The target was the integrase DNA-binding domain-containing protein of the Acinetobacter calcoaceticus/baumannii complex.

Target sequence: MAKQIKPLSSTQCESAKPKEKDYSLYDGQGLILFVRKNGSKVWRFKYKRPNGKDGLMTLGNYPALTLKEARERRGIYLNQLANDIDPINQIKIEEAKNSDEFSFERIARAWHAAYKQQVNGMRIPLEKP

Starting minibinder sequence: HLTKSEKELISIFDEIVEEKREEYRKEPPKDPSLKVLIVFKGHYFIMDIEYDKKKGGLFIEVRPVN

This is the structural model for those sequences.
């Protein structure tokens, strides 16, 4: 008999407290509320891609993205997977107007500079330097 | 100068990388390749994480999804 996963309640999401280590709360069917030790909570969708490899989606921060909204997004992705469609490959981006608040070029430059590495890739050792 | 949102996204990148670095340090992955879709404030990014057993570490690429 397969182990049942009891779905999360809104109260469980709100009341989840940070612990010494990051941990996960499971809603079932791949939906996870990831609770970081710094206190932030992030929705994730963990799944097996149609090609057999692992896939992970961060869906957004709780409570800005609610339990209901996270479940709705999971539903879309589960439907795509049921049709042998990988949700990662189905992201369609409408052309957005420029935003002064957000620039991937600034982010990439800052992130790679912190690691003193090239923009085309970063090599991170398993042991902290 | 980075905006508050840009700093937050960098923090998300760093947290995912640190999580996988620690996980793979404890136990090397059976599948060396992980593709992560990051959704942040209406923006989409792909982070490809590749475990390099020979050189000992992670090779990581991040790109926006257009």
């Amino acid at each position: 008999m397969a182990k049942q996963i009891k779905p999360l309640s809104s109260t469980q999401c709100e009341s989840a407290k940070p612990k010494e280590k990051d941990y996960s709360l499971y809603d079932g069917q791949g939906l996870i509320l990831f609770v970081r030790k710094n206190g932030s909570k992030v929705w994730r969708f963990k799944y097996k891609r149609p090609n057999g490899k692992d896939g992970l989606m961060t869906l957004g921060n709780y409570p800005a993205l609610t339990l209901k909204e996270a479940r709705e997004r999971r539903g879309i992705y589960l439907n795509q997977l049921a049709n042998d469609i990988d949700p990662i490959n189905q992201i369609k981006i409408e052309e957005a107007k420029n935003s002064d608040e957000f620039s991937f070029e600034r982010i990439a430059r800052a992130w790679h500079a912190a690691y003193k590495q090239q923009v085309n890739g970063m090599r991170i050792p398993l042991e902290k330097p | 100068h980075l905006t508050k949102s840009e700093k937050e996204l960098i923090s998300i990148f760093d947290e995912i990388v640190e999580e996988k670095r620690e996980e793979y340090r404890k136990e090397p992955p059976k599948d060396p390749s992980l593709k992560v879709l990051i959704v942040f404030k209406g923006h989409y990014f792909i982070m490809d994480i590749e475990y390099d057993k020979k050189k000992g570490g992670l090779f990581i690429e991040v790109r926006p999804v257009n």

All structures and binding effects described here were computed, and none was measured.

## Variant 1: G57E

The starting design served as the first reference. Its G57, in strand 3, grazed target I124, P125 and L126 and was mutated to glutamate. The variant performed about as well as the reference in silico and was set aside. E57 formed a salt bridge with target R123 and rested against I124, but exposed ion pairs often gain little over contact with water.

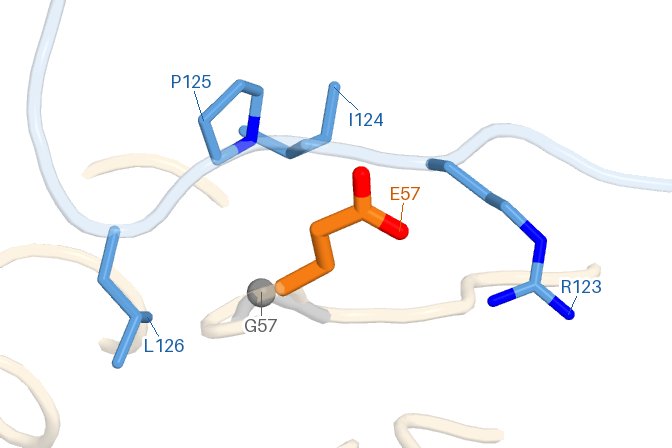
G57E near target R123, I124, P125 and L126, with the old residue in gray, the new in orange and the target's in blue. In every panel, a dashed line is a polar contact in that particular model; a bond that most other predictions lack is treated as absent in the text.

## Variant 2: E18A

E18A shortened a helix 1 glutamate that only brushed target K128. No appreciable change in affinity was predicted, and E18 stayed. The alanine made no lasting contact with the target, suggesting that this position contributed little.

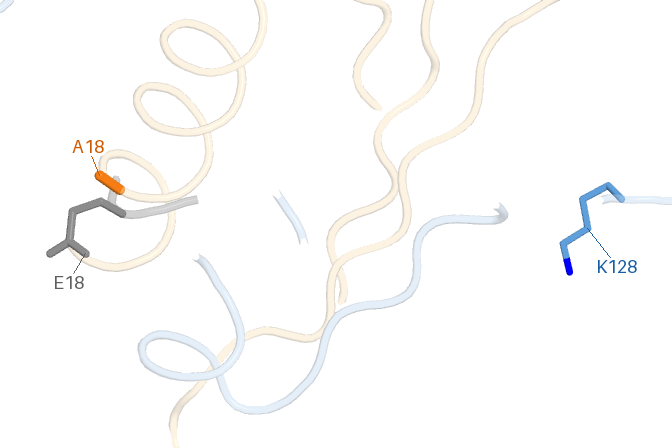
E18A beside target K128.

## Variant 3: I10S

In helix 1, I10 lay against target I107 and was replaced by serine. This mutation was expected to reduce affinity and was dropped. The complex could not be modelled reliably, but a small polar side chain would probably cover the nonpolar target residue poorly.

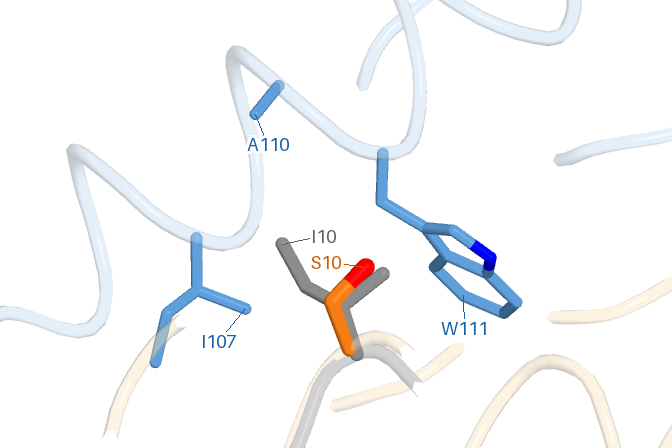
I10S overlaid on the reference pose, with target I107, A110 and W111.

## Variant 4: R21E, Y44L and Y51T

R21E reversed a helix 1 charge beside target P125, L126 and K128. In strand 2, Y44L and Y51T replaced tyrosines that respectively leaned on target I91 and skimmed L126. The combination underperformed in silico and was discarded. No dependable binding geometry emerged. Shorter side chains may have sacrificed packing, though no single mutation could be blamed.

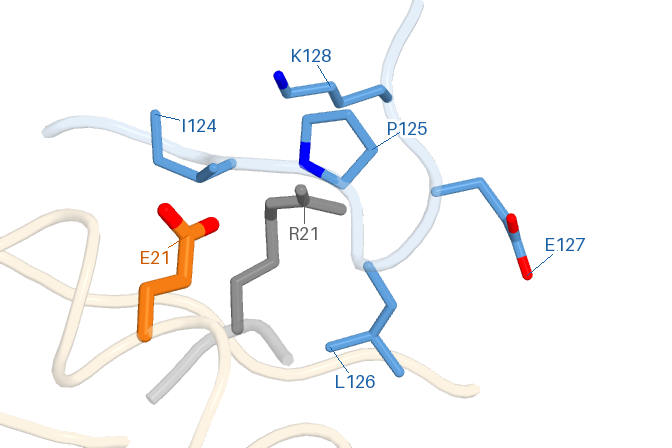
R21E overlaid on the reference pose, with target I124 through K128.

## Variant 5: H43N

H43, a strand 2 residue in contact with target F102, became asparagine. The variant outperformed the starting design in silico and became the reference. N43 still met the same ring, while binder E19 gained contact with target F34 and binder F13 lost contact with target I107. These shifts did not clearly explain the gain.

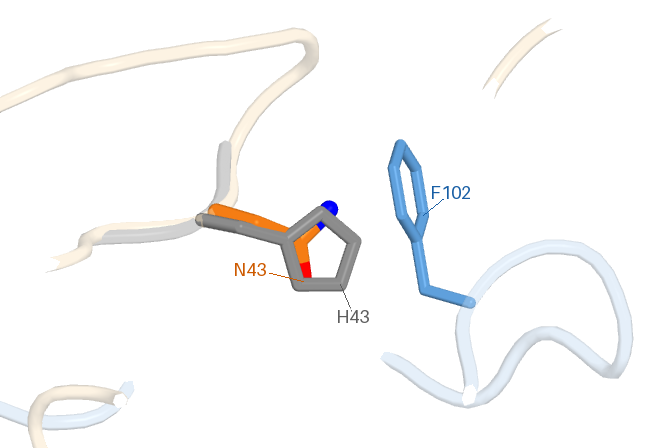
H43N beside target F102.

## Variant 6: S5R, D14R and L58R

Arginine replaced three binder residues. In helix 1, S5 had hydrogen-bonded to target E101 and touched F102, while D14 had hydrogen-bonded to target W111 and Y115. In strand 3, L58 had paired with the backbone of target I124 and touched L126. A large reduction in affinity was predicted, so the reference stood. The binder could not be placed with confidence. Long, charged side chains plausibly suited these largely nonpolar surfaces badly, but their individual effects were not separated.

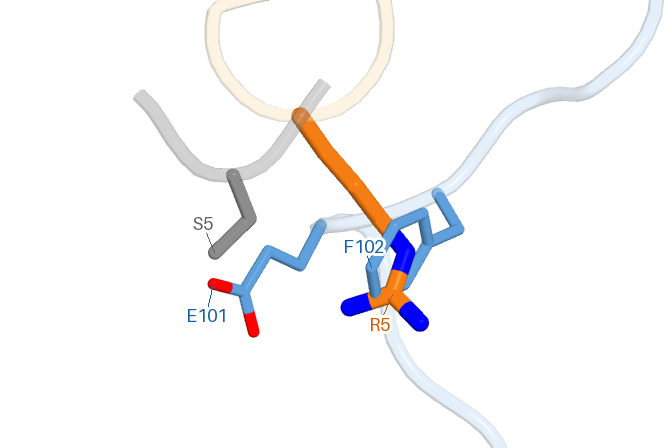
S5R overlaid on the reference pose, with target E101 and F102.

## Variant 7: L37V

L37V shortened a strand 1 residue that shared backbone hydrogen bonds with target L56 and T58 and nestled against M57, I88 and I91. It underperformed in silico, and leucine was retained. V37 kept all these partners and added a hydrogen bond from its backbone to target T58, so no lost partner explained the result. Leucine's longer reach may have filled the hydrophobic patch more snugly.

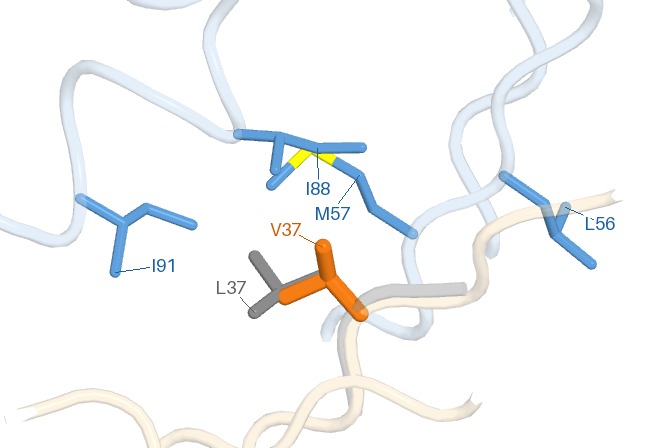
L37V among target L56, M57, I88 and I91.

## Variant 8: D31N

The binder loop residue D31 touched target K53 and hydrogen-bonded to the backbone of target D54, close to that residue's negative charge. Its mutation to asparagine was expected to enhance affinity, and D31N joined H43N in the reference. N31 settled against target D54, with which binder S33 gained a backbone hydrogen bond. The neutral amide probably relieved repulsion and allowed the strand pairing to extend.

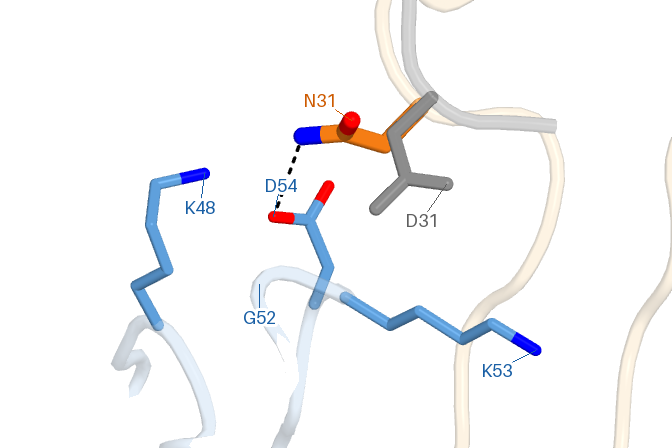
D31N near target K48, G52, K53 and D54.

## Variant 9: K35A

K35A trimmed a strand 1 lysine that lay against target I88 and the like-charged R49, its backbone paired with target D54 and L56. Predicted affinity was essentially unchanged, and the reference was kept. A35 preserved the pairing and the contact with target R49 but no longer reached I88. Reduced repulsion may have balanced lost packing.

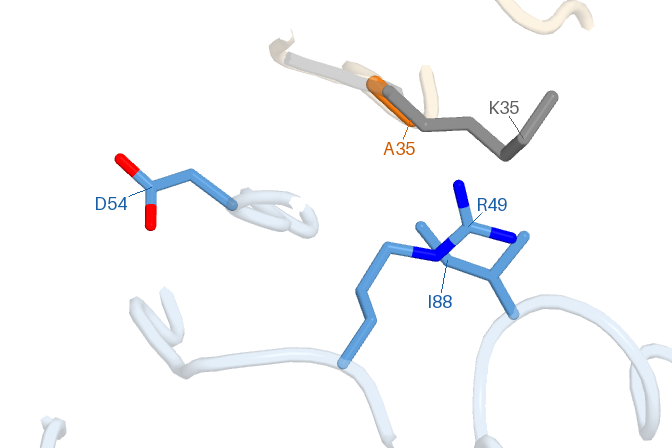
K35A near target R49, D54 and I88.

## Variant 10: G57E

G57E was tried again, now on the reference carrying H43N and D31N, where the glycine still made only glancing contact with target I124, P125 and L126. The variant underperformed severely in silico and was rejected. It yielded no trustworthy model of the complex, so contacts could not explain the difference from variant 1. A mutation tolerated in one background need not be tolerated in another.

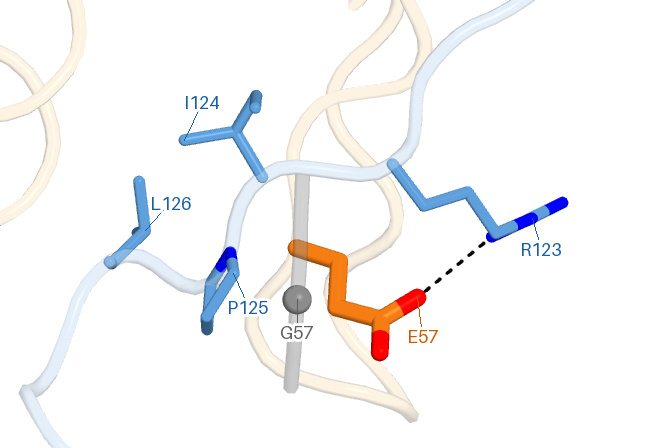
G57E with target R123, I124, P125 and L126.

## Variant 11: D14V

Valine replaced D14, the helix 1 residue hydrogen-bonded to target W111 and Y115. Affinity was expected to fall sharply, and aspartate was kept. The variant's position on the target was uncertain. A valine side chain cannot accept hydrogen bonds from an indole NH or a phenolic hydroxyl, and it also favors helices poorly, so either property could have contributed.

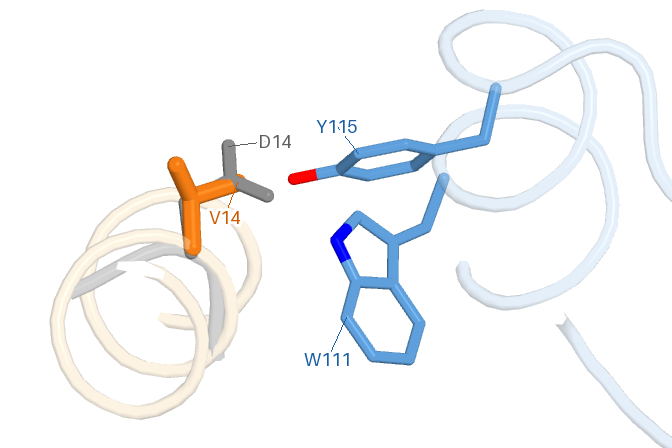
D14V overlaid on the reference pose, with target W111 and Y115.

## Variant 12: S5I, V39P and G57E

S5I altered a helix 1 contact with target F102, and V39P replaced a strand 1 residue whose backbone hydrogen-bonded to target T58. G57E again changed the glycine bordering target I124 through L126. Together they underperformed in silico and were not adopted.

I5 still touched target F102, P39 traded the hydrogen bond for packing against target T58, and E57 formed a salt bridge with target R123. Elsewhere, binder L2 lost target R106, and binder E6 lost target F102 and S103. A looser fit around the start of the helix may have been responsible, but it could not be traced to one mutation.

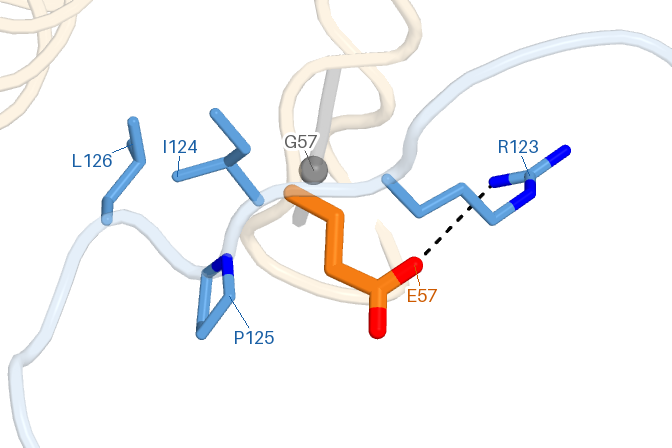
G57E in the triple variant, near target R123, I124, P125 and L126.

## Variant 13: F13T

F13 projected from helix 1 onto target W111 and was changed to threonine. The mutation was expected to reduce affinity greatly and was not kept. No reliable arrangement of the two proteins was found. The short, polar side chain presumably could not replace the broad contact between aromatic rings.

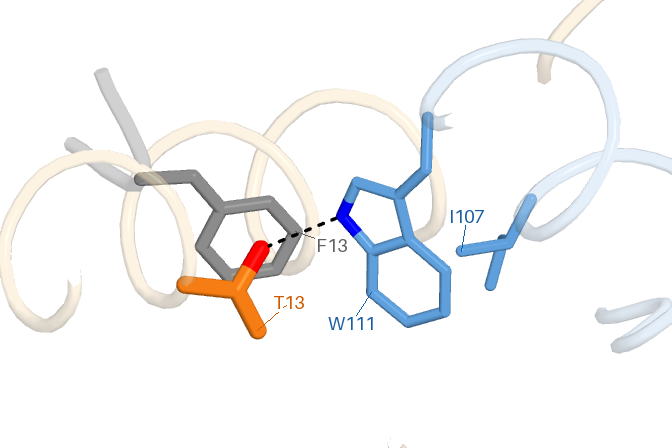
F13T near target I107 and W111.

## Variant 14: F13Q

Glutamine, which is longer than threonine, next replaced the same phenylalanine against target W111. This variant also underperformed by a wide margin in silico, leaving the reference unchanged. Its binding mode was unresolved, but the result suggested that extra length did not compensate for losing the nonpolar ring.

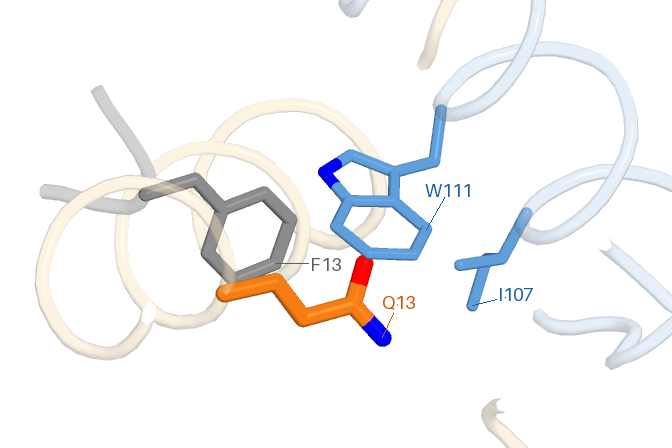
F13Q near target I107 and W111.

## Variant 15: F13I

F13I exchanged the ring facing target W111 for a branched hydrophobic side chain. A steep loss of affinity was predicted, and F13 remained. Again the complex could not be modelled convincingly. Hydrophobicity alone appeared insufficient, perhaps because isoleucine lacks the reach and flat face of phenylalanine.

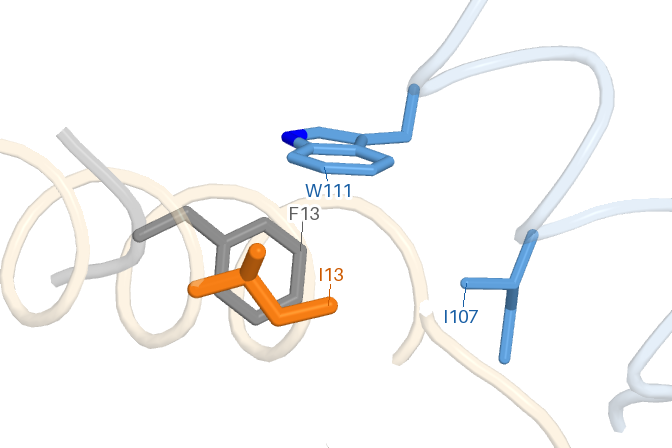
F13I near target I107 and W111.

## Variant 16: S5I, K35A and V39P

This variant combined S5I in helix 1 with K35A and V39P in strand 1. The serine had touched target F102, the lysine had lain against target R49 and I88, and the valine backbone had hydrogen-bonded to target T58. The combination outperformed the reference in silico and replaced it.

I5 contacted target E101 and F102, A35 kept its backbone pairing without a positive charge beside target R49, and P39 rested on target T58. The backbone of binder L37 gained a hydrogen bond to that same threonine. Added packing and reduced repulsion may have acted together, since K35A alone had been neutral and the other two mutations were never isolated. Variant 12 had carried G57E in place of K35A, which was consistent with G57E being a liability in this background.

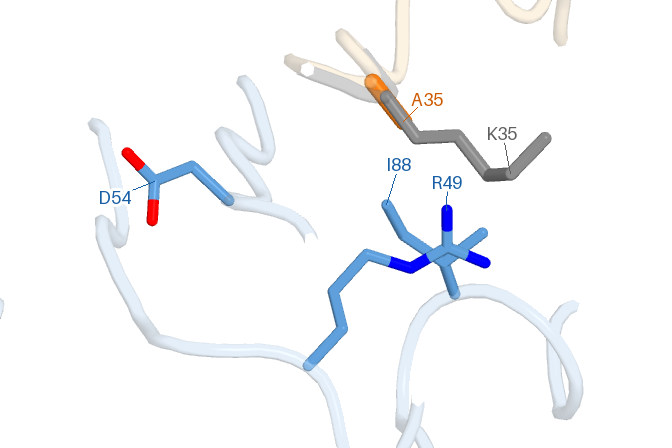
K35A in the triple variant, near target R49, D54 and I88.

## Variant 17: F13M

In the new reference, F13 still lay against target W111 and was mutated to methionine. The change was expected to reduce affinity and was not retained. M13 maintained the tryptophan contact, although binder E6 lost its contact with target F102. The penalty was milder than for the other replacements of F13, albeit in a different background. A long, flexible, nonpolar side chain probably imitated the ring in part.

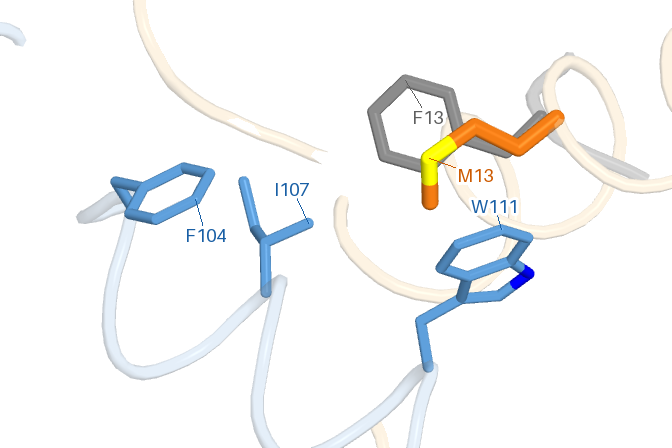
F13M near target F104, I107 and W111.

## The resulting design and the target's preferences

The best design was variant 16, which carried S5I, D31N, K35A, V39P and H43N. It far outperformed the starting design in silico, and its interface was predicted with confidence.

Final sequence: HLTKIEKELISIFDEIVEEKREEYRKEPPKNPSLAVLIPFKGNYFIMDIEYDKKKGGLFIEVRPVN

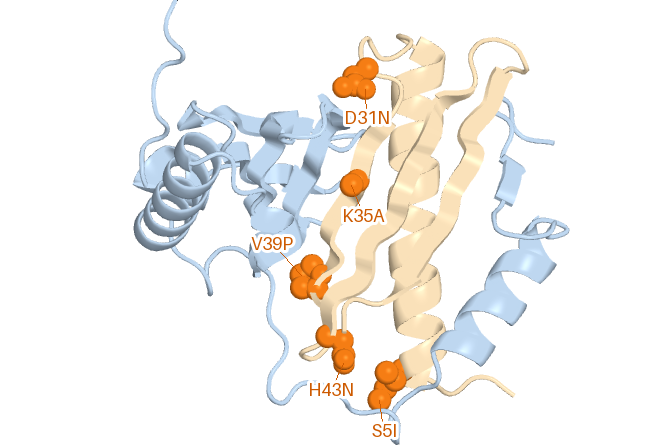
The final complex, with the target in pale blue, the binder in pale orange and the mutated side chains as orange spheres.

The predictions favored a binder helix seated against target I107, W111 and Y115. It did best with a hydrophobic residue at position 10, phenylalanine at 13 and a hydrogen-bond acceptor, aspartate, at 14. Binder strand 1 paired with the backbone of target D54, L56 and T58, with leucine preferred over valine at position 37. Strand 3 paired with target M122 and I124 through the nonpolar binder residues I60 and L58.

Around this core, the predictions favored neutral asparagines at binder positions 31 and 43 and, as a set, isoleucine at 5, alanine at 35 and proline at 39. They argued against shrinking the hydrophobic anchors, removing the hydrogen bonds of binder D14, or introducing arginines together at 5, 14 and 58. Glutamate at binder position 57 was also best avoided, since no variant carrying it improved predicted affinity, even when it formed a salt bridge.